Designing an antibody against a bacterial DUF7210 domain-containing protein

How should an antibody meet a surface where acidic side chains lie among leucines and isoleucines? Buried charges need partners to replace the water they lose, while hydrocarbon needs a close fit. A mostly helical site on a bacterial DUF7210 domain-containing protein poses both problems. Every structure and outcome here is computed, and none has been tested experimentally.

The target sequence: MNYKVLSNLKHDGNSYVAGDTLEINEKEGSKLVEIGVLELVEVKVDSEAEAKAKEAKAKVDAAAAEAKAEEEAEAKVKTLEAILEKEVNDLTEQEITILNESIDSLSAESLEKFGAVLKNE

The starting antibody Fv: VH: QVQLVQSGAEMKKPGSSVKVSCKASGGTSSLIKYDWVRQAPGQGLEWMGGIITDFDIIKYAEKFQGRLTITADRATNTAYMELSSLRFEDTAIYYCARRDEDTETGRQKFYWGQGTLVTVSS VL: DIVMTQSPLSLPVTPGEPASISCRSNQSLLGIDGNNYLNWYLQRPGQSPQVLIYFASNRYPGVPDRFSGSGSGTDFTLKISRVEAEDVGVYYCMQRLQYPFTFGPGTKVDIK

Predicted starting complex, target first:
Amino acid sequence: MNYKVLSNLKHDGNSYVAGDTLEINEKEGSKLVEIGVLELVEVKVDSEAEAKAKEAKAKVDAAAAEAKAEEEAEAKVKTLEAILEKEVNDLTEQEITILNESIDSLSAESLEKFGAVLKNE
Amino acid sequence: QVQLVQSGAEMKKPGSSVKVSCKASGGTSSLIKYDWVRQAPGQGLEWMGGIITDFDIIKYAEKFQGRLTITADRATNTAYMELSSLRFEDTAIYYCARRDEDTETGRQKFYWGQGTLVTVSS
Amino acid sequence: DIVMTQSPLSLPVTPGEPASISCRSNQSLLGIDGNNYLNWYLQRPGQSPQVLIYFASNRYPGVPDRFSGSGSGTDFTLKISRVEAEDVGVYYCMQRLQYPFTFGPGTKVDIK
């Protein structure tokens, strides 16, 4: 484990000053961190490979989210198409809510047909 | 080409009401929609409500429900908004916007009024 | 309500260089007619907003061809191919698919 030296110390016959790096086992290092003499430095194995792997995962996650959003959009359109084929009196409360959410995208013909459930009092 | 001319600036007391007019010059045989949008000093745009005039379909943002009234007069080609129970935070520029859709081609036309400053102060 | 976000919120630009503004919605803006119900507006200092782009990618008549809109569903972009001094102002995206209509927070474009 690599540690940053915060206070001057000797270890295994070597002298270290604040700012030096010291490699020692975790048992000894943790004791010296507790008393404020060392600070743990995380070991990086391969930051370029890790960055590429993180980027690749982010691309896969983004593509999956986009595909799901597209599927949900298509389902909303199909639901609205089915509602527009119904008679006004056959609509449920939920279907009326969907119509009101989509009001600005409705044709003039649909606005005329469904006007009674779209008007606001 | 349509032009939207709004009524002049207003100075109002808290608790009062303001009515803003938006007169359109010209128009088309089309689906006509008006929207009211406000902008507080130094802030972004906020949609308040709108009307689809031929069908009298009127919608309000929930925040303004109960104190905002939107109307339109087809004979005078004028849209109105009235905001009651005014508060200091209602100080803003109030814009009318109009959207015309050609029902045969689907062509969209967009117009904005010049804005109406409403100042609410004691 | 459909939440609209924009990035960046502030965009210092050098004249003659390209600029790009991102707009995102938390729901698809795809309408039943196949259009994406997303408009772009420019508000120059002291002026009313004006439409630049409607249905995500259609440039409004009279708007210079250096402005272009793209995207669909939930992700949209406004691009200015070569920024001019007159392009200074606040750019807003707005969804008009469903009530209440909602604007993005705006992107202030300014000359650096």

H: marks heavy-chain residues, L: marks light-chain residues, and target residues have no prefix. Numbering is sequential along each chain. Each design mutates the running best, initially the starting antibody, and is compared with it.

H:K33 makes a salt bridge and a backbone hydrogen bond with D104, while H:F55 rests against A108, L111 and E112. Is predicted binding gained or reduced with H:K33V/H:F55Y? Greatly reduced, with no reliable pose to inspect. Valine removes a charge partner and tyrosine adds a hydroxyl beside hydrophobic surface, but their effects cannot be separated.

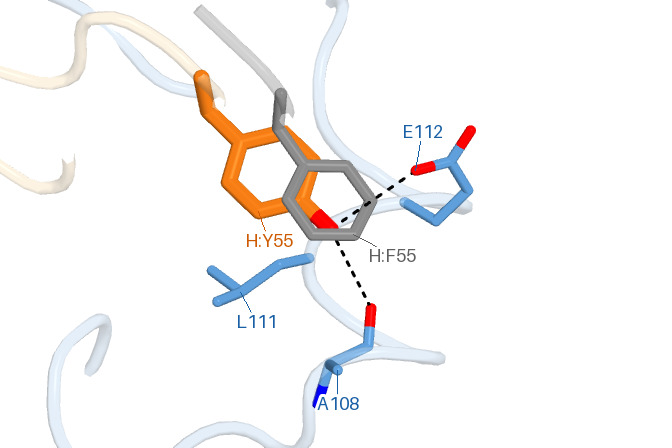
H:F55Y near A108, L111 and E112, with the old side chain gray, the new one orange and target residues blue. Only one of the repeated predictions is pictured each time, with dashes for its possible hydrogen bonds; some don't hold up in repeat predictions, and the text doesn't count them.

H:K33R/L:I32P changes the same lysine and an isoleucine lying against L80 and E81. Would this hurt the modelled grip? Yes, it would weaken it. Arginine keeps the salt bridge but loses the backbone hydrogen bond, and proline touches L80 and S105. That lost bond or proline's constraint on the loop may outweigh the new hydrogen bonds nearby.

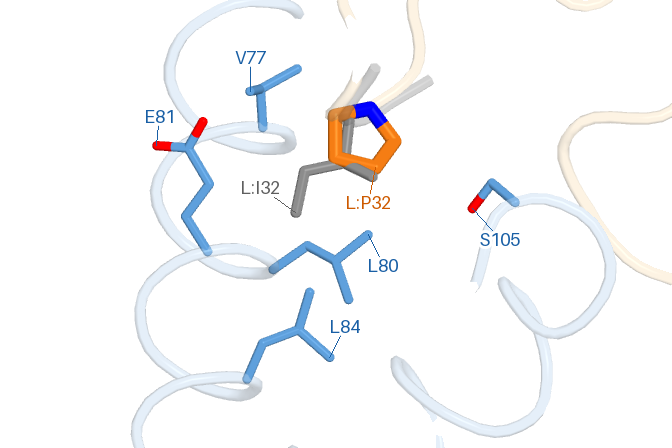
L:I32P with V77, L80, E81, L84 and S105.

H:K59 hydrogen-bonds to N100 and the L118 backbone, while L:Q27 grazes K76. Does H:K59E/L:Q27K leave the target bound more firmly? No, less firmly, by prediction. Neither new residue keeps a lasting contact. Glutamate cannot donate lysine's hydrogen bonds, and the new lysine may be repelled by K76.

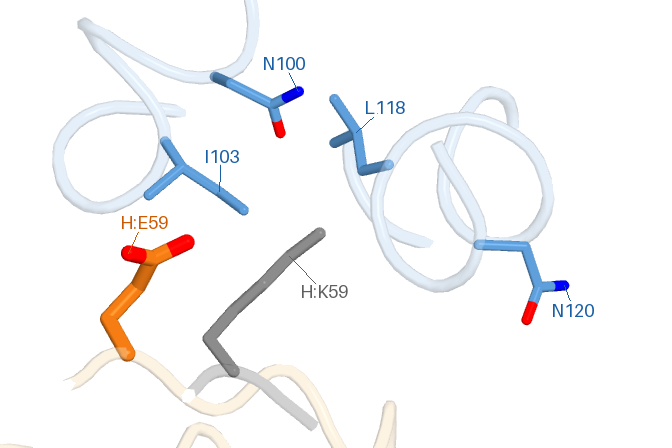
H:K59E with N100, I103, L118 and N120.

H:F55N/H:D56Y replaces the ring against L111 and an aspartate that brushes K119. Is it expected to enhance or reduce affinity? To reduce it sharply, and no dependable pose emerges. Small, polar asparagine seems a poor cover for a hydrophobic patch, although the bulky tyrosine could also be responsible.

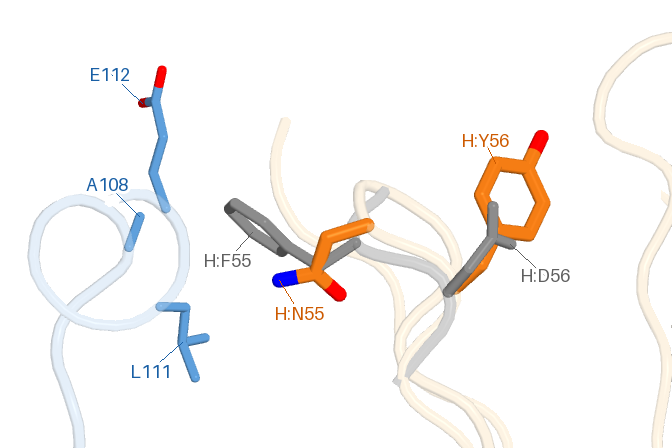
H:F55N/H:D56Y overlaid on the earlier design's pose, with A108, L111 and E112.

L:Y37 sits against S105, and L:Q98 against E101. Can L:Y37F/L:Q98Y be regarded as beneficial? No, it is predicted to be inconsequential, so the running best stands. Phenylalanine keeps the S105 contact, suggesting that the hydroxyl is dispensable. L:Y98 meets K76 and S102 instead of E101, apparently an even trade.

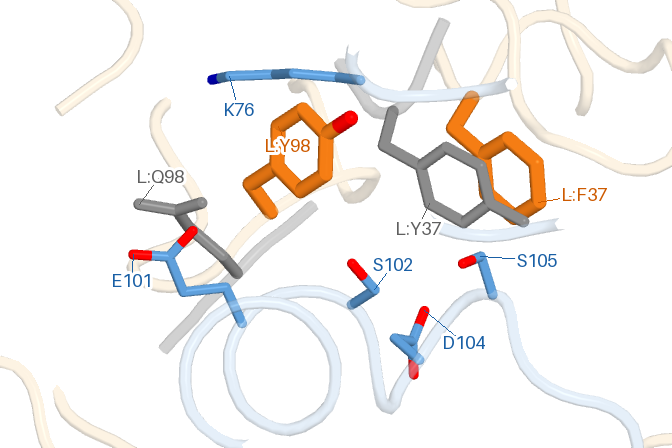
L:Y37F/L:Q98Y with K76, E101, S102, D104 and S105.

H:I52 contacts L111, H:R99 forms a salt bridge with D104, and L:S28 skims A73. Does the claim that H:I52V/H:R99L/L:S28D is a better binder hold? No, its predicted binding is far worse, and its placement is uncertain. Depriving D104 of an arginine is a plausible cause, though the other mutations may contribute.

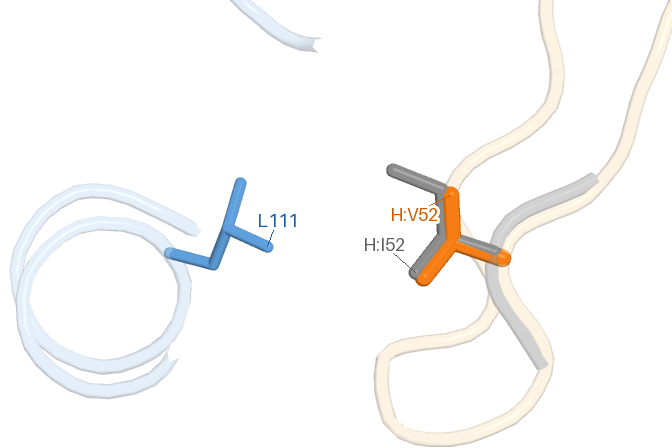
H:I52V overlaid on the earlier design's pose, with L111.

L:G31 only just reaches V77, and L:I32 leans on L80 and E81. Does L:G31S/L:I32Y raise or lower predicted binding? Neither; it is about unchanged. Serine hydrogen-bonds to S105, while tyrosine adds contact with L84 and S105 and bonds to the S105 backbone. These additions do not explain the level result, and the running best stays.

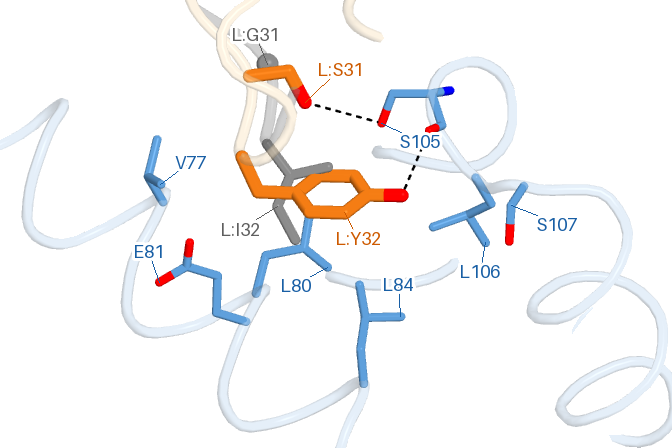
L:G31S/L:I32Y with V77, L80, E81, L84, S105, L106 and S107.

H:I58 makes a backbone hydrogen bond to N120, and L:L97 lightly touches E101, S102, D104 and S105. Would H:I58V/L:L97V loosen the grip? No, predicted binding holds steady, and neither is kept. Both valines make only faint contacts. The N120 bond disappears, perhaps offset as L:L30 meets V77 and L:Y99 forms a backbone hydrogen bond with E101.

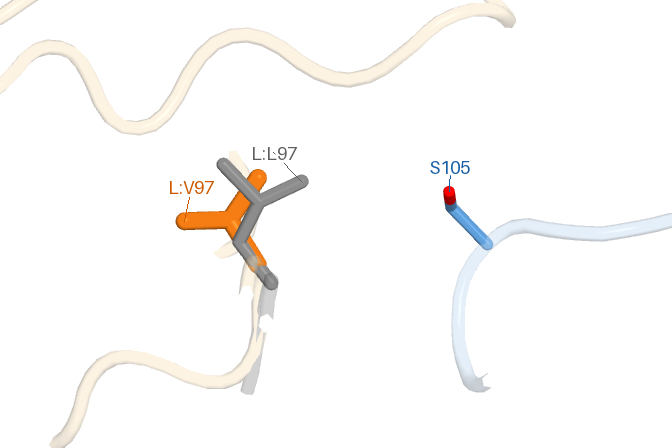
L:L97V with S105.

L:S28 skims A73, and L:F101 lies against D104. Does L:S28W/L:F101H hold the target more firmly? Yes, by prediction, and it becomes the running best. Tryptophan settles against A73, while histidine keeps the D104 contact and adds a hydrogen bond. A polar ring plausibly suits a carboxylate better than a phenyl ring does. Either mutation could contribute, as could new hydrogen bonds from L:Q27 to K76 and L:Y99 to E101.

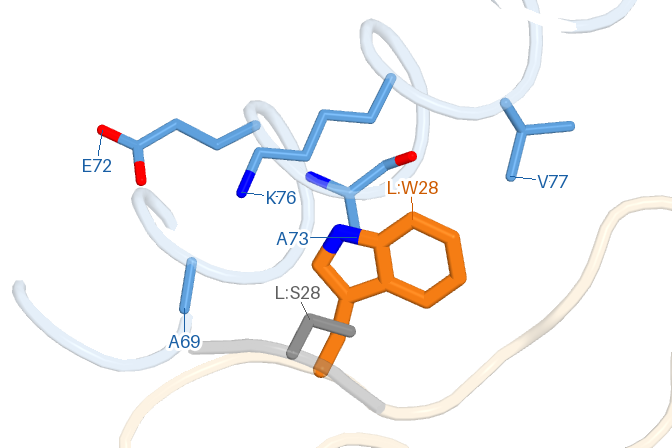
L:S28W with A69, E72, A73, K76 and V77.

H:K33 still pairs with D104, and L:Y99 covers I103 and D104 while its backbone bonds to E101. Is H:K33Y/L:Y99M expected to enhance or reduce affinity? Neither, so the running best remains. H:Y33 makes only glancing contacts, while methionine preserves the backbone bond and the I103 contact. The lysine's salt bridge seems dispensable here, perhaps because D104 has other partners.

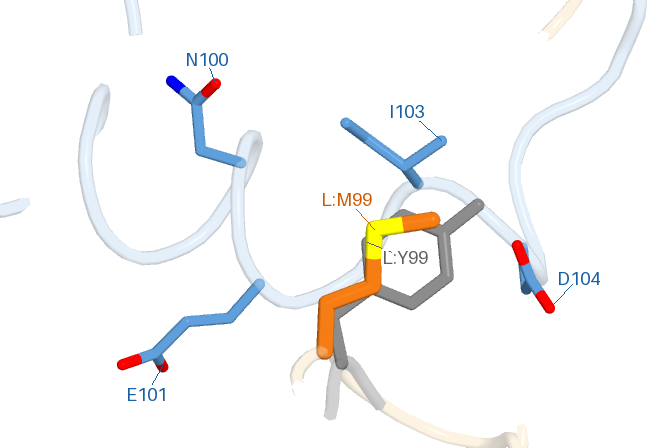
L:Y99M with N100, E101, I103 and D104.

H:F55 now lies against L111 and E112, and H:I57 against I103 and L118. Is H:F55Q/H:I57M beneficial for engaging the target? No, it is predicted to be severely detrimental, leaving no trustworthy pose. As with asparagine, an amide at H:55 accompanies a large loss. This suggests a need for the ring, though neither design changes it alone.

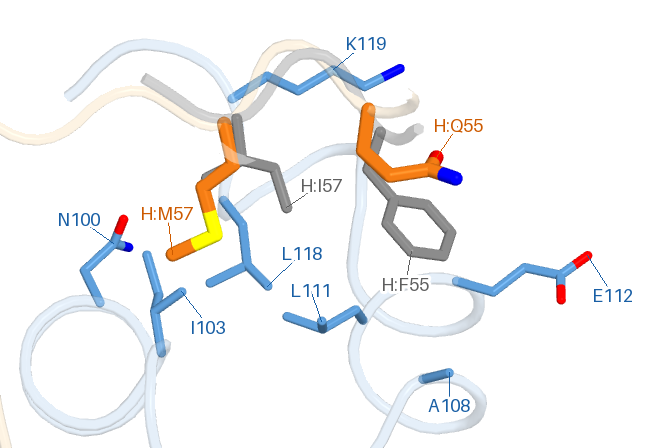
H:F55Q/H:I57M overlaid on the earlier design's pose, with N100, I103, A108, L111, E112, L118 and K119.

L:W28 rests on A73, while L:D33 has no persistent contact. Is it fair to claim that L:W28S/L:D33N binds better than the running best? Yes, it is predicted to, and it takes over. Serine again skims A73, so tryptophan appears unnecessary. Asparagine brushes E81, and removing a negative charge there may ease repulsion. Contacts also shift in the heavy chain, where H:D56 and H:I58 make backbone hydrogen bonds to N120, so the cause is uncertain.

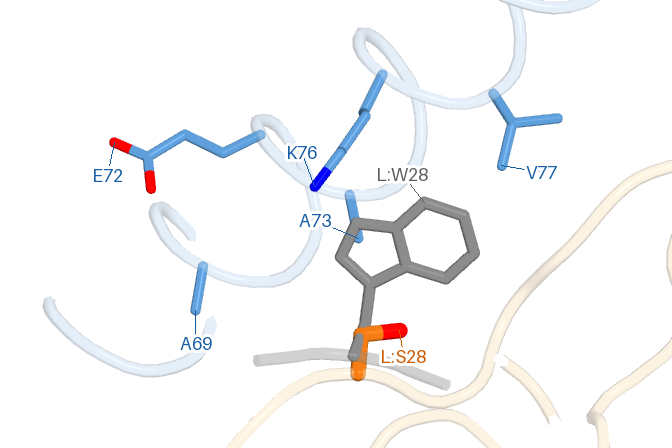
L:W28S with A69, E72, A73, K76 and V77.

H:K33 and H:R99 both form salt bridges with D104. Is predicted binding gained or reduced when H:K33R/H:R99K swaps them? Reduced. Both bridges survive, both residues bond to the D104 backbone, and H:R33 also reaches the L106 backbone. The contacts do not explain the loss, though lysine may match D104 less well than the flat, branched tip of H:R99.

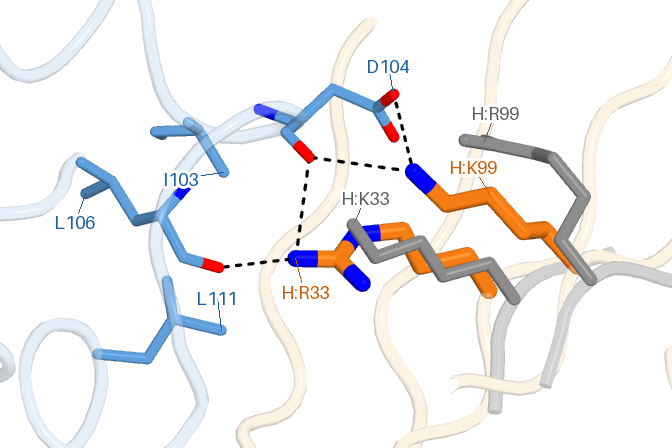
H:K33R/H:R99K with I103, D104, L106 and L111.

H:K33R/H:R99K/L:Q98H repeats that swap around D104 and replaces a glutamine that now just grazes E101. Would it hurt the computed grip? Yes, it would weaken it. Histidine sits more closely against E101, and the swapped pair makes the same contacts as in the previous design, but the backbone bonds to N120 vanish. The closer E101 contact does not rescue the swap.

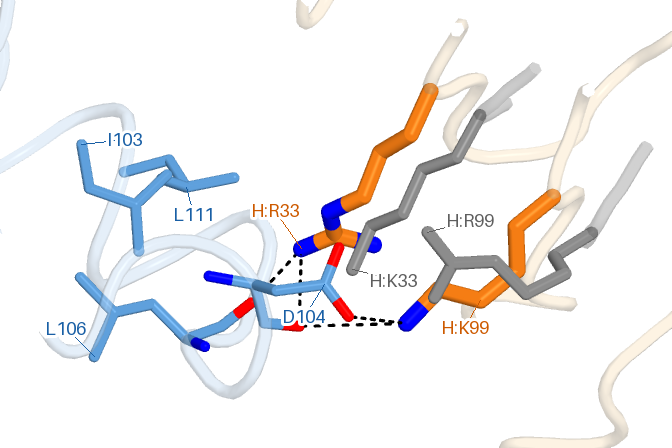
H:K33R/H:R99K with I103, D104, L106 and L111.

H:K33 pairs with D104, H:I52 lightly touches I103, D104 and L111, and L:I32 now contacts L80 and S105. Does H:K33R/H:I52V/L:I32L bind more firmly? Yes, in the prediction, and all three are carried forward. Arginine keeps the salt bridge and bonds to the I103 and L106 backbones, valine stays marginal, and leucine spans L80 and L84. H:K59 also regains a bond to N100. A better hydrophobic fit may help, and since earlier H:K33R designs fared worse, arginine's value probably depends on its companions.

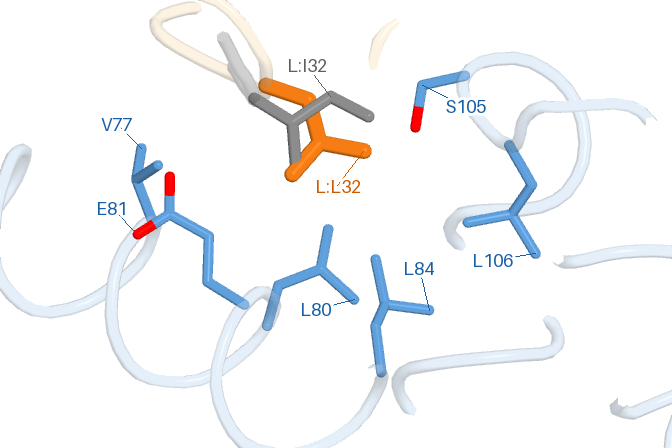
L:I32L with V77, L80, E81, L84, S105 and L106.

H:F55 covers A108, L111 and E112, while L:H101 hydrogen-bonds to D104. Is H:F55Y/L:H101F expected to enhance or reduce affinity? To reduce it. Tyrosine retains L111 and E112 and bonds to the A108 backbone, so it can fit here. Phenylalanine touches D104 without a hydrogen bond, and L:R96 loses its bond to the D104 backbone. This supports a role for histidine without isolating it.

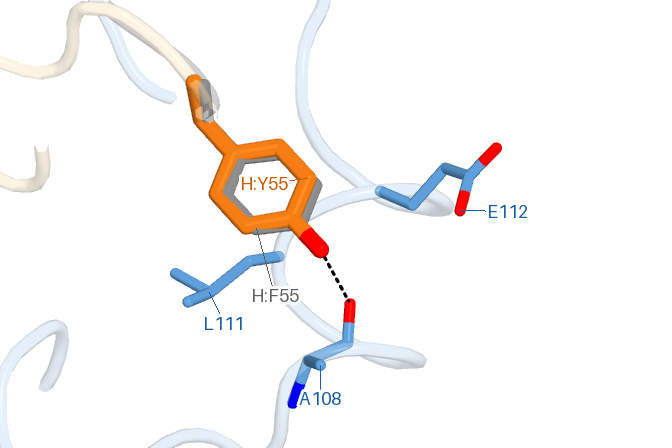
H:F55Y with A108, L111 and E112.

L:Y37 lies against S105, and L:H101 both touches and hydrogen-bonds to D104. Can L:Y37L/L:H101R be regarded as beneficial? No, it is predicted to be detrimental. Leucine hardly reaches S105. Arginine forms a salt bridge with D104, but L:R96 again loses its backbone bond. Another positive charge may crowd this site, or the lost ring at L:37 may be to blame.

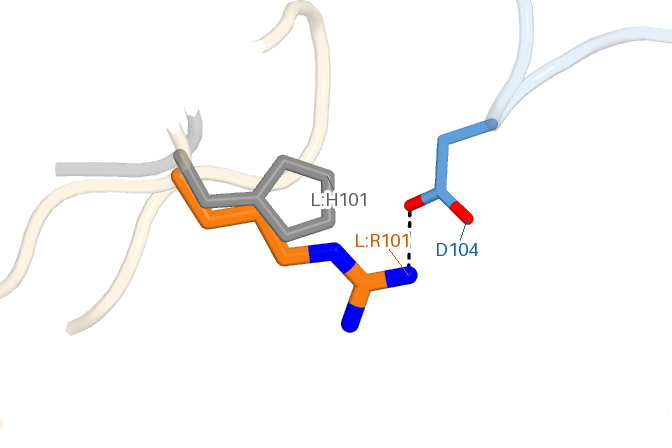
L:Y37L/L:H101R with D104.

The best design overall is therefore the one carrying H:K33R/H:I52V/L:I32L/L:D33N/L:F101H relative to the start. Its predicted binding is far better than the starting antibody's, and its interface is modelled with confidence.

Its sequence: VH: QVQLVQSGAEMKKPGSSVKVSCKASGGTSSLIRYDWVRQAPGQGLEWMGGIVTDFDIIKYAEKFQGRLTITADRATNTAYMELSSLRFEDTAIYYCARRDEDTETGRQKFYWGQGTLVTVSS VL: DIVMTQSPLSLPVTPGEPASISCRSNQSLLGLNGNNYLNWYLQRPGQSPQVLIYFASNRYPGVPDRFSGSGSGTDFTLKISRVEAEDVGVYYCMQRLQYPHTFGPGTKVDIK

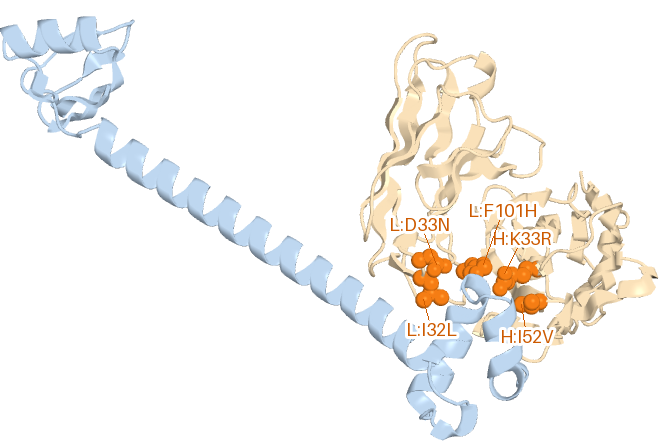
The final complex, with the target pale blue, the antibody pale orange and side chains that differ from the start as orange spheres.

The predictions favor surrounding D104 with charge partners and hydrogen-bond donors: arginines at H:99 and L:96, and histidine at L:101. Arginine at H:33 joins them in the best design, although that position also tolerates tyrosine. Lysine at H:59 supplies bonds to N100 and the backbone around L118.

On either side, they favor hydrophobic cover. H:L31, H:F55 and H:I57 together meet I103, A108, L111 and L118, while L:L30 and L:L32 follow the helix from A73 to L84. An aromatic ring at L:37 suits S105, and L:Y99 contributes a backbone bond to E101 and contact with I103. Neutral asparagine appears preferable to aspartate at L:33, near E81.

The changes to avoid are amides at H:55, glutamate at H:59, proline at L:32, and replacing H:R99 or L:H101. Each was tried only alongside other mutations, so these cautions are inferences. Extra contacts alone do not reliably improve predicted binding.